# Side-chain swaps in a minibinder against a DUF3006 domain-containing protein

The surface that the binder covers spans the strands and loops of the target and one face of a neighboring helix. The strands and loops present acidic side chains, while the helix presents aliphatic residues flanked by arginine and lysine. The target is a DUF3006 domain-containing protein from Cystobacterineae, and the sequence here may be one domain of it.

Target sequence: MIAVIDQLDDDWAVLSTEDGEVRRVPRSALPARAREGDAVELDTMQLDPAATERLRSEIAAARARARKKSEPPGDL

Starting 75-residue binder: MRRFLRRVKSRRMRRRLRRLMRLLPPKALRRVYVKFRRYARIIMREDPGNEDEVMRVLAEIFYEMLRKALREVLQ

Predicted starting complex, target first:
């Protein structure tokens, strides 16, 4: 099951799953390279770079669509 | 959730968002909000540029997520 690191500080990490569950884990449970926005496999507590990249691509696409809809009229 | 809405300058957009939020079951709304917070954090970290534009973009993303969730509930 994949979770995303929503918040990360020196002591704790806050993870969230697709179904809306939120968990706190000790920072030491995650790899030293973990950063906010990274995807983590909950069974292993290891980073999943492919899932992170898919998330980033999904966000970029959503952002692009939203920019077109929110753009003010004219060429300012 | 209510803190984000206060930052949305468009009164019309705030009203649209609130309407959809009221229509969703609490569990569905929470799932949308968790996903939206994830998107918002990443977008704000990668592009801290024009705050007004960023907020408009985030409001549109939230609106579309709410609409999608509502369609799924109604099916």
């Amino acid at each position: 099951m994949i979770a995303v690191i929503d918040q990360l500080d020196d002591d704790w990490a806050v993870l969230s799953t697709e179904d809306g569950e939120v968990r706190r884990v000790p920072r030491s449970a995650l790899p030293a390279r973990a950063r906010e926005g990274d995807a983590v496999e909950l069974d292993t507590m290891q980073l999943d770079p492919a899932a992170t990249e898919r998330l980033r691509s999904e966000i970029a696409a959503a952002r692009a669509r939203a920019r077109k809809k929110s753009e003010p009229p004219g060429d300012l | 959730m209510r803190r984000f809405l206060r930052r949305v300058k468009s009164r019309r957009m705030r009203r649209r968002l609130r309407r959809l939020m009221r229509l969703l079951p609490p569990k569905a709304l929470r799932r949308v909000y968790v996903k939206f917070r994830r998107y918002a954090r990443i977008i704000m970290r990668e592009d801290p540029g024009n705050e007004d534009e960023v907020m408009r973009v985030l409001a549109e993303i939230f609106y579309e997520m709410l609409r999608k969730a509502l369609r799924e509930v109604l099916q």

The binder engages this surface mainly through helices 3 and 4. All structures are modeled, and every binding outcome is a prediction drawn from them, not a measurement. Each mutant is built from and compared with the parent sequence, meaning the best design up to that point.

## Helix 3 between the target's strands and helix

The first mutant combines R41Y and I43W. Binder R41 hydrogen bonds to the backbone of target D6 and rests against D6 and Q7, while binder I43 contacts target I59 and R63. The complex bearing both swaps is predicted to be far looser than with the parent sequence. The binder cannot be placed reliably, so its new contacts are unknown. Either aromatic ring may fit poorly.

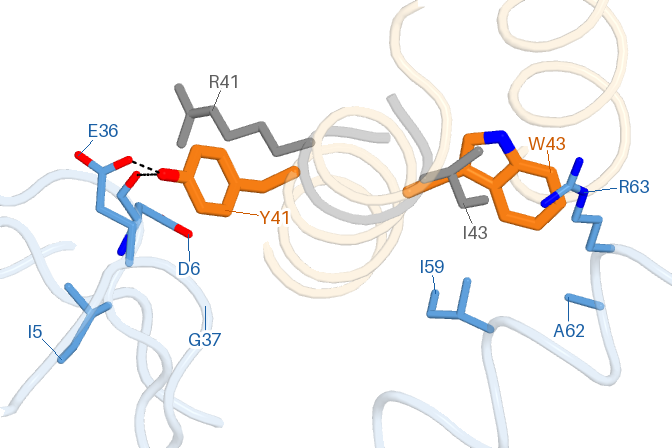
R41Y and I43W near target D6, E36, I59 and R63, with old side chains in gray, new ones in orange and target residues in blue. The close-ups each come from a single predicted structure, whose polar contacts are dashed; some don't hold up in repeat predictions, and the text doesn't count them.

R38L and R41L replace the same R41 together with binder R38, which lies against target V4 and L55 and hydrogen bonds to the side chain and backbone of S16. The predicted outcome is a looser binder. The leucines still reach target V4, S16 and D6, but without the hydrogen bonds. Binder R37 gains a salt bridge to target D6, and binder E46 loses its bridge to target R56. Nonpolar contact seems an incomplete substitute along these polar strands.

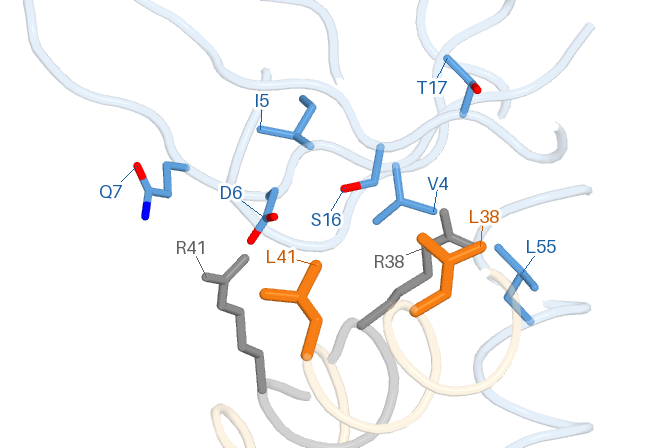
R38L and R41L near target V4, D6, Q7, S16 and L55.

I42H and E46R alter binder I42, which contacts target I59, and binder E46, which pairs with target R56. Following these swaps, the modeled complex is much less stable, and no dependable arrangement emerges. A polar ring on an aliphatic patch and an arginine facing another arginine are both plausible causes.

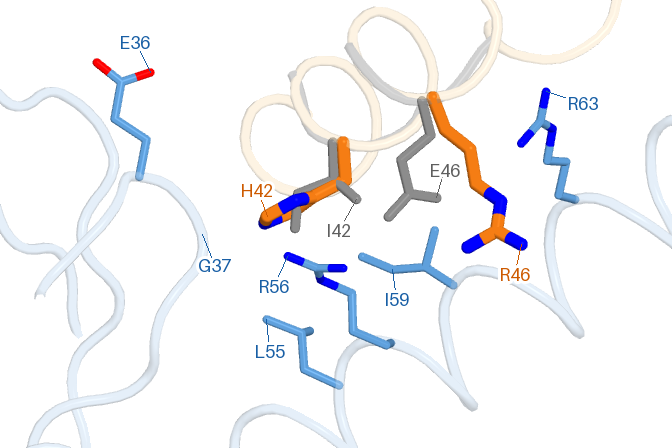
I42H and E46R laid onto the parent's pose, near target E36, L55, R56 and I59.

R37F changes a binder residue that has no persistent contact with the target. The complex bearing this swap is expected to be tighter, and R37F joins the parent sequence. The phenylalanine makes no lasting contact either, but binder R38 and R41 gain salt bridges to target D6, and R41 leaves target Q7. Removing one charge from a cluster of arginines may help its neighbors settle around the aspartate.

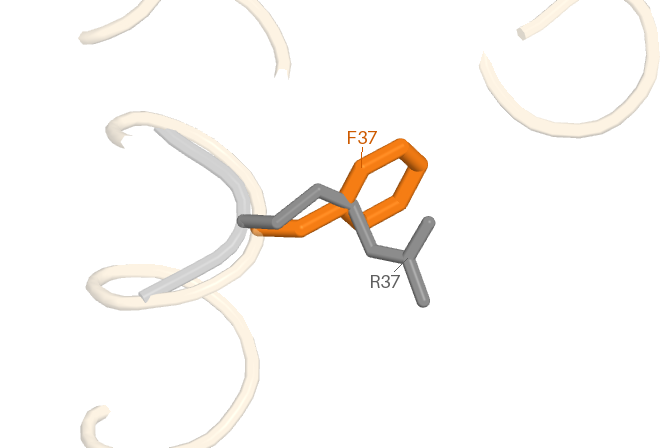
R37F, with no target residue close enough to be drawn.

R45L removes the binder arginine that forms a salt bridge with target E36. The computed result is a far looser binder than the parent sequence. Leucine only grazes E36, and the binder also loses the R38 bridge to target D6 and the R31 contact with target D19, although I42 gains contact with target L55. This acidic loop position appears to need a positively charged partner.

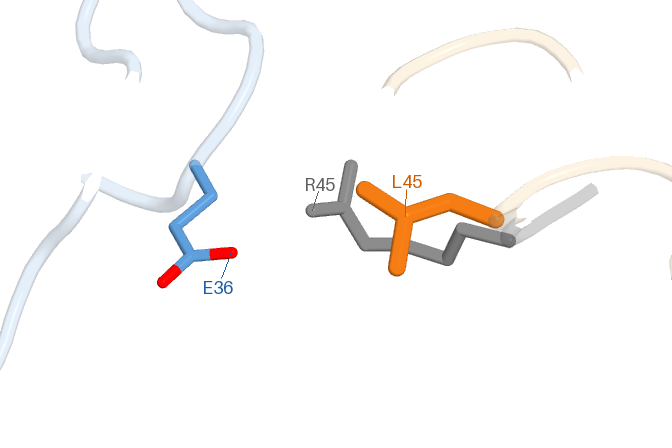
R45L beside target E36.

## The target helix and the acidic loops

E60Q neutralizes a residue of binder helix 4 that lies along target A66, K69 and S70. After the swap, the complex is predicted to be about equally stable, and the parent keeps E60. Glutamine retains the contacts with A66 and K69, suggesting that neither the charge nor the S70 contact matters much here.

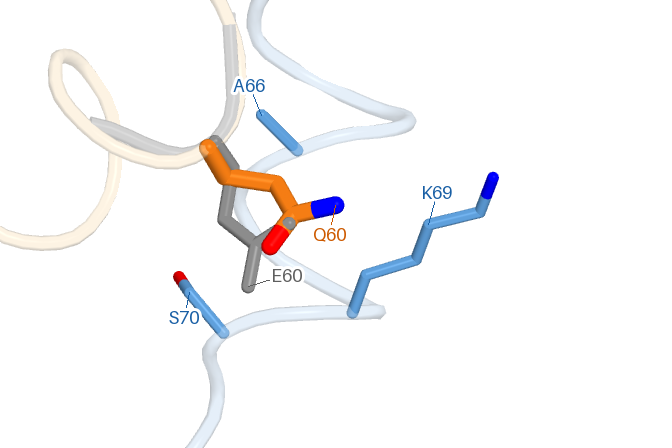
E60Q near target A66, K69 and S70.

R41N and E64Y replace charged residues at opposite ends of the interface, where binder R41 pairs with target D6 and binder E64 with target K69. The complex formed by this mutant is expected to be far looser than with the parent sequence. Its geometry is too uncertain to assign contacts. Neither new side chain can form a salt bridge, and either loss could contribute.

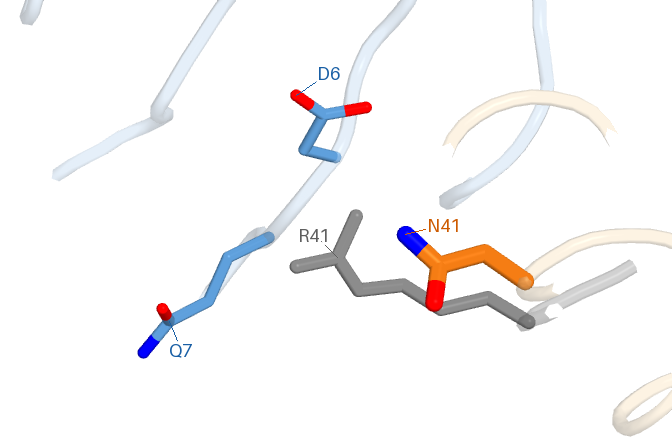
R41N near target D6 and Q7.

I43L and E60D change binder I43, against target I59 and R63, and binder E60, against target A66, K69 and S70. The prediction is a much looser binder, with no well-defined position on the target. Both swaps preserve chemical class, so altered branching at 43 or shorter reach at 60 may be responsible.

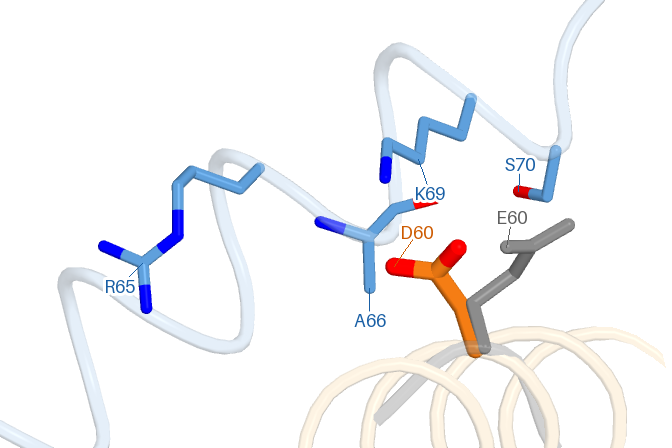
E60D laid onto the parent's pose, near target R65, A66, K69 and S70.

R31G and Y39W affect binder R31, which leans on target D19, and binder Y39, which covers target I59 and A62. With these swaps, the modeled complex is far less stable and cannot be assembled with any certainty. Glycine may weaken helix 3, or tryptophan may crowd the target helix.

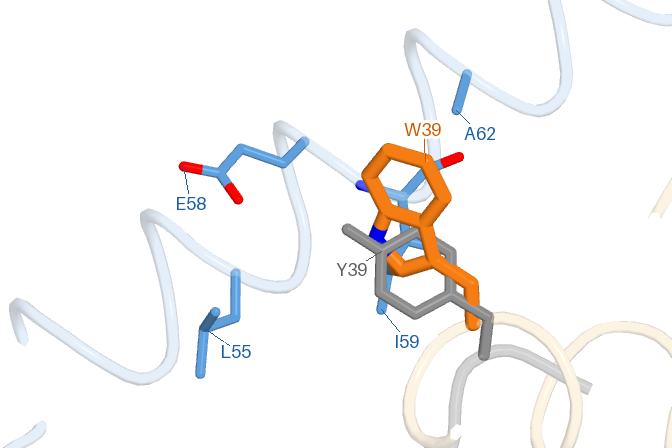
Y39W near target L55, E58, I59 and A62.

I61E replaces the binder isoleucine seated against target A62, R63 and A66. The complex bearing I61E is predicted to be far looser than with the parent sequence, and its binding mode is unresolved. The likely reason is that a carboxylate is costly to bury against alanines, even with an arginine nearby.

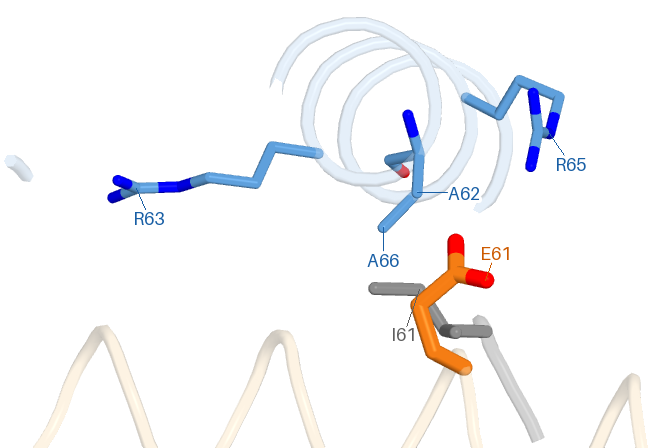
I61E near target A62, R63, R65 and A66.

R31E and R45K reverse the binder's charge beside target D19 and exchange the basic residue paired with target E36. The expected outcome is a far looser binder. K45 keeps the salt bridge, but E31 has no lasting contact. Binder R38 loses its bonds to target D6 and S16, while binder Y39 gains a hydrogen bond to target E58. Repulsion between E31 and the acidic loop could shift helix 3, though a cost from lysine cannot be excluded.

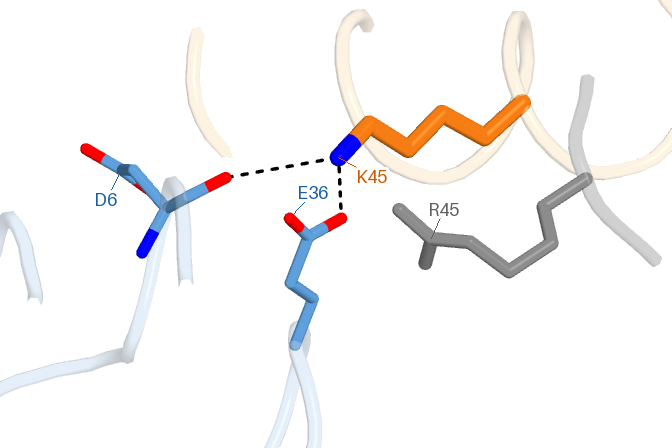
R45K near target D6 and E36.

## The rim of the interface and the surrounding scaffold

Y33I and Y63V replace tyrosines in binder helices 3 and 4, neither of which steadily touches the target. Following these swaps, the complex is predicted to be more stable, and both enter the parent sequence. The new residues also stay off the target, so contacts do not explain the gain. An effect on the packing of the binder's own helices is possible.

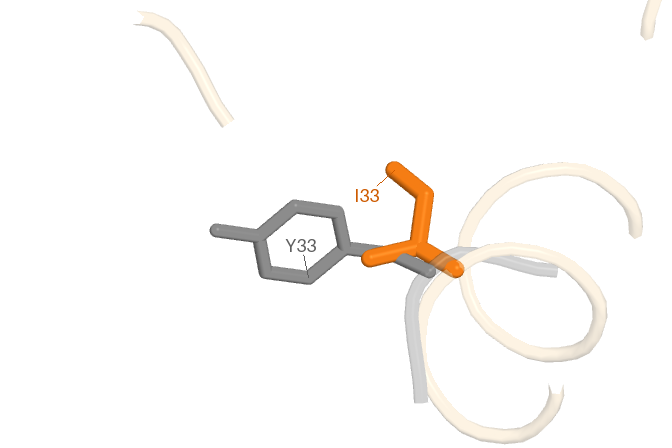
Y33I, with no target residue near enough to show.

V34S and E60M alter binder V34, which rests on target G20 and V22, and binder E60, along target A66, K69 and S70. The complex carrying this pair is computed to be far looser than with the parent sequence. Serine only brushes G20, while methionine still meets A66 and K69. Binder R30 loses its hydrogen bond to the G20 backbone, and binder R31 parts from target D19. These losses suggest that valine helps seat helix 3 on this loop, although the methionine may also carry a cost.

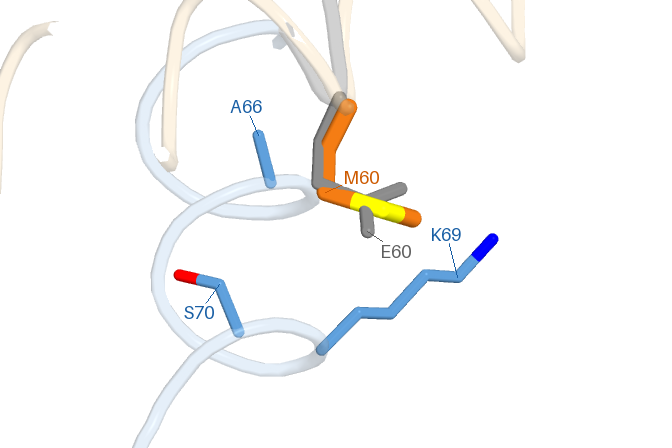
E60M near target A66, K69 and S70.

E51P and R67M change residues of binder helix 4 that have no regular target partner. The predicted result is a tighter binder, and both swaps are carried forward. Neither new residue engages the target, but binder I42, R45 and E46 gain close contact with target L55, E36 and R56, respectively. Binder R30 gives up its hydrogen bond to target G20, and binder D47 a salt bridge to target R67. Proline near the start of a helix can stiffen it, which might adjust the fit, but its effect cannot be separated from that of R67M.

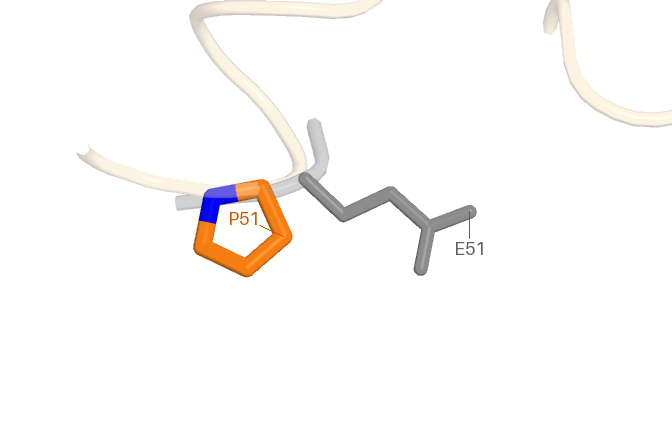
E51P, with no target residue close enough to appear.

R31Y and D47W replace binder R31, next to target D19, and the binder loop residue D47, which holds target R63 through a salt bridge and a backbone hydrogen bond. After these swaps, the modeled complex is much less stable. Y31 still touches D19, and W47 lies against target R63 and R67 without the polar bonds. Binder I42 and I43 lose contact with target R56 and R63, respectively. Aromatic bulk seems a poor replacement for complementary charge at one or both sites.

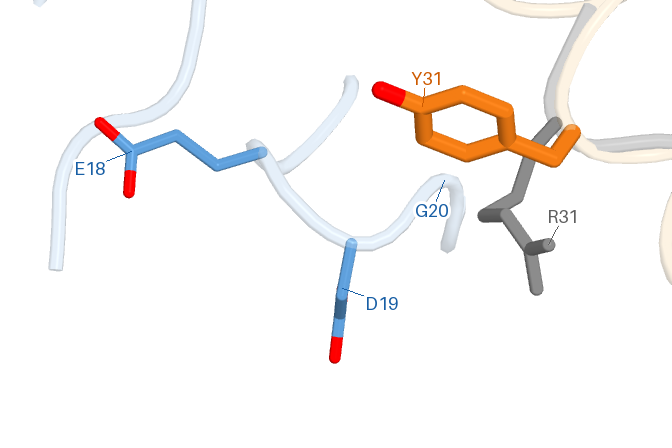
R31Y near target E18, D19 and G20.

R56N changes a binder arginine that only skims target S70, and is combined with I61E at the position facing target A62, R63 and A66. The resulting complex is expected to be far looser than with the parent sequence, and the binder has no reliable placement. I61E alone behaves the same way in an earlier parent, so it probably suffices to explain the loss.

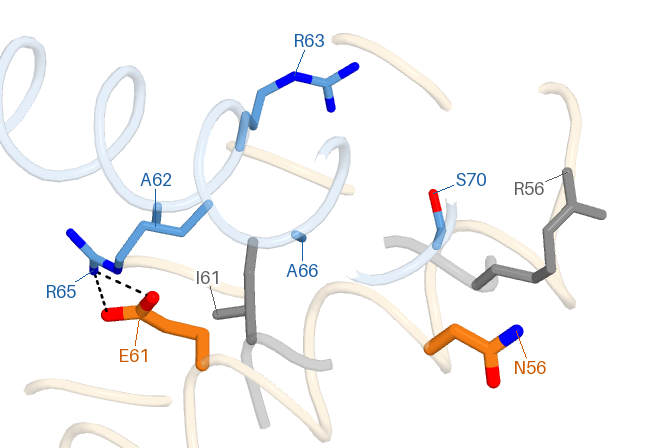
I61E and R56N near target A62, R63, A66 and S70.

R56K keeps the positive charge at that binder position on the fringe of target S70. The binder is predicted to be on par with the parent sequence, which stays unchanged. Lysine makes the same glancing contact, consistent with a minor role at the interface.

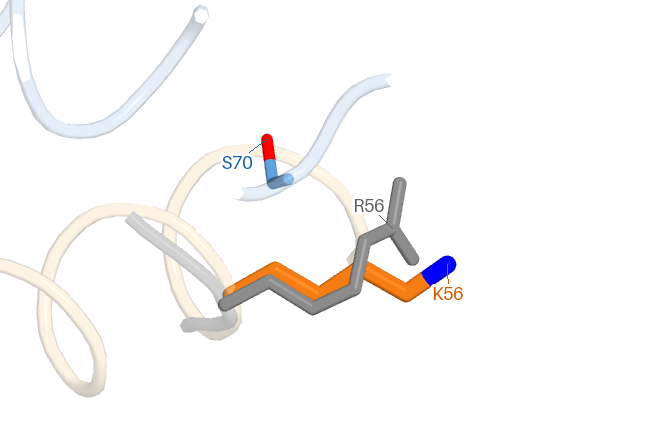
R56K beside target S70.

## The complete interface

The best design carries Y33I, R37F, E51P, Y63V and R67M, and is predicted to bind far more tightly than the starting binder, with a confidently modeled interface.

Final sequence: MRRFLRRVKSRRMRRRLRRLMRLLPPKALRRVIVKFFRYARIIMREDPGNPDEVMRVLAEIFVEMLMKALREVLQ

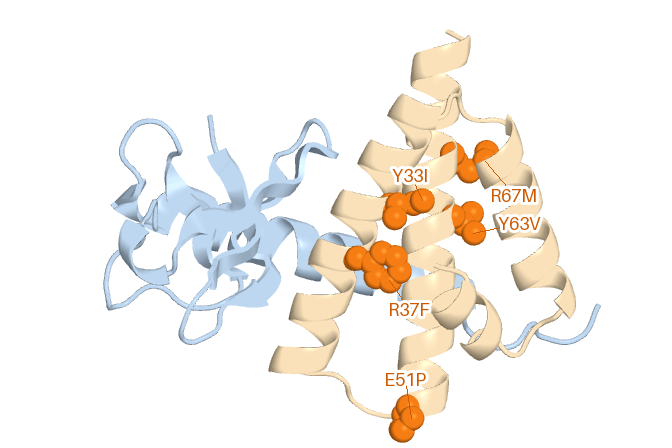
The whole final complex, with the target in pale blue, the binder in pale orange and side chains that differ from the start as orange spheres.

None of the retained swaps makes steady contact with the target. The predictions therefore favor preserving the binding face and seeking gains in the scaffold around it. Because many positions change only in pairs, their individual requirements are partly inferred from contacts.

Toward the target's strands and acidic loops, the predictions favor arginine: binder R31 beside target D19, R38 bonding to target S16 and T17, R41 paired with target D6, and R45 with target E36. Between these charges they favor hydrophobic side chains of the existing size and shape. Binder V34 covers target G20 and V22, while binder Y39, I42, I43, V57 and I61 follow the target's L55, I59, A62 and A66 stripe. Along the basic flanks of that helix they favor acids, with binder E46, D47 and E53 meeting target R56, R63 and R67, respectively, and binder E64 meeting target R65 and K69.

Glutamine at binder position 60 and lysine at 56 are tolerated without predicted benefit. The predictions most clearly disfavor an acid at binder position 61 and the loss of the salt bridge at 45. The paired swaps also argue against bulkier aromatics at contact positions, like charges facing each other, and shorter side chains where the existing ones already reach the target.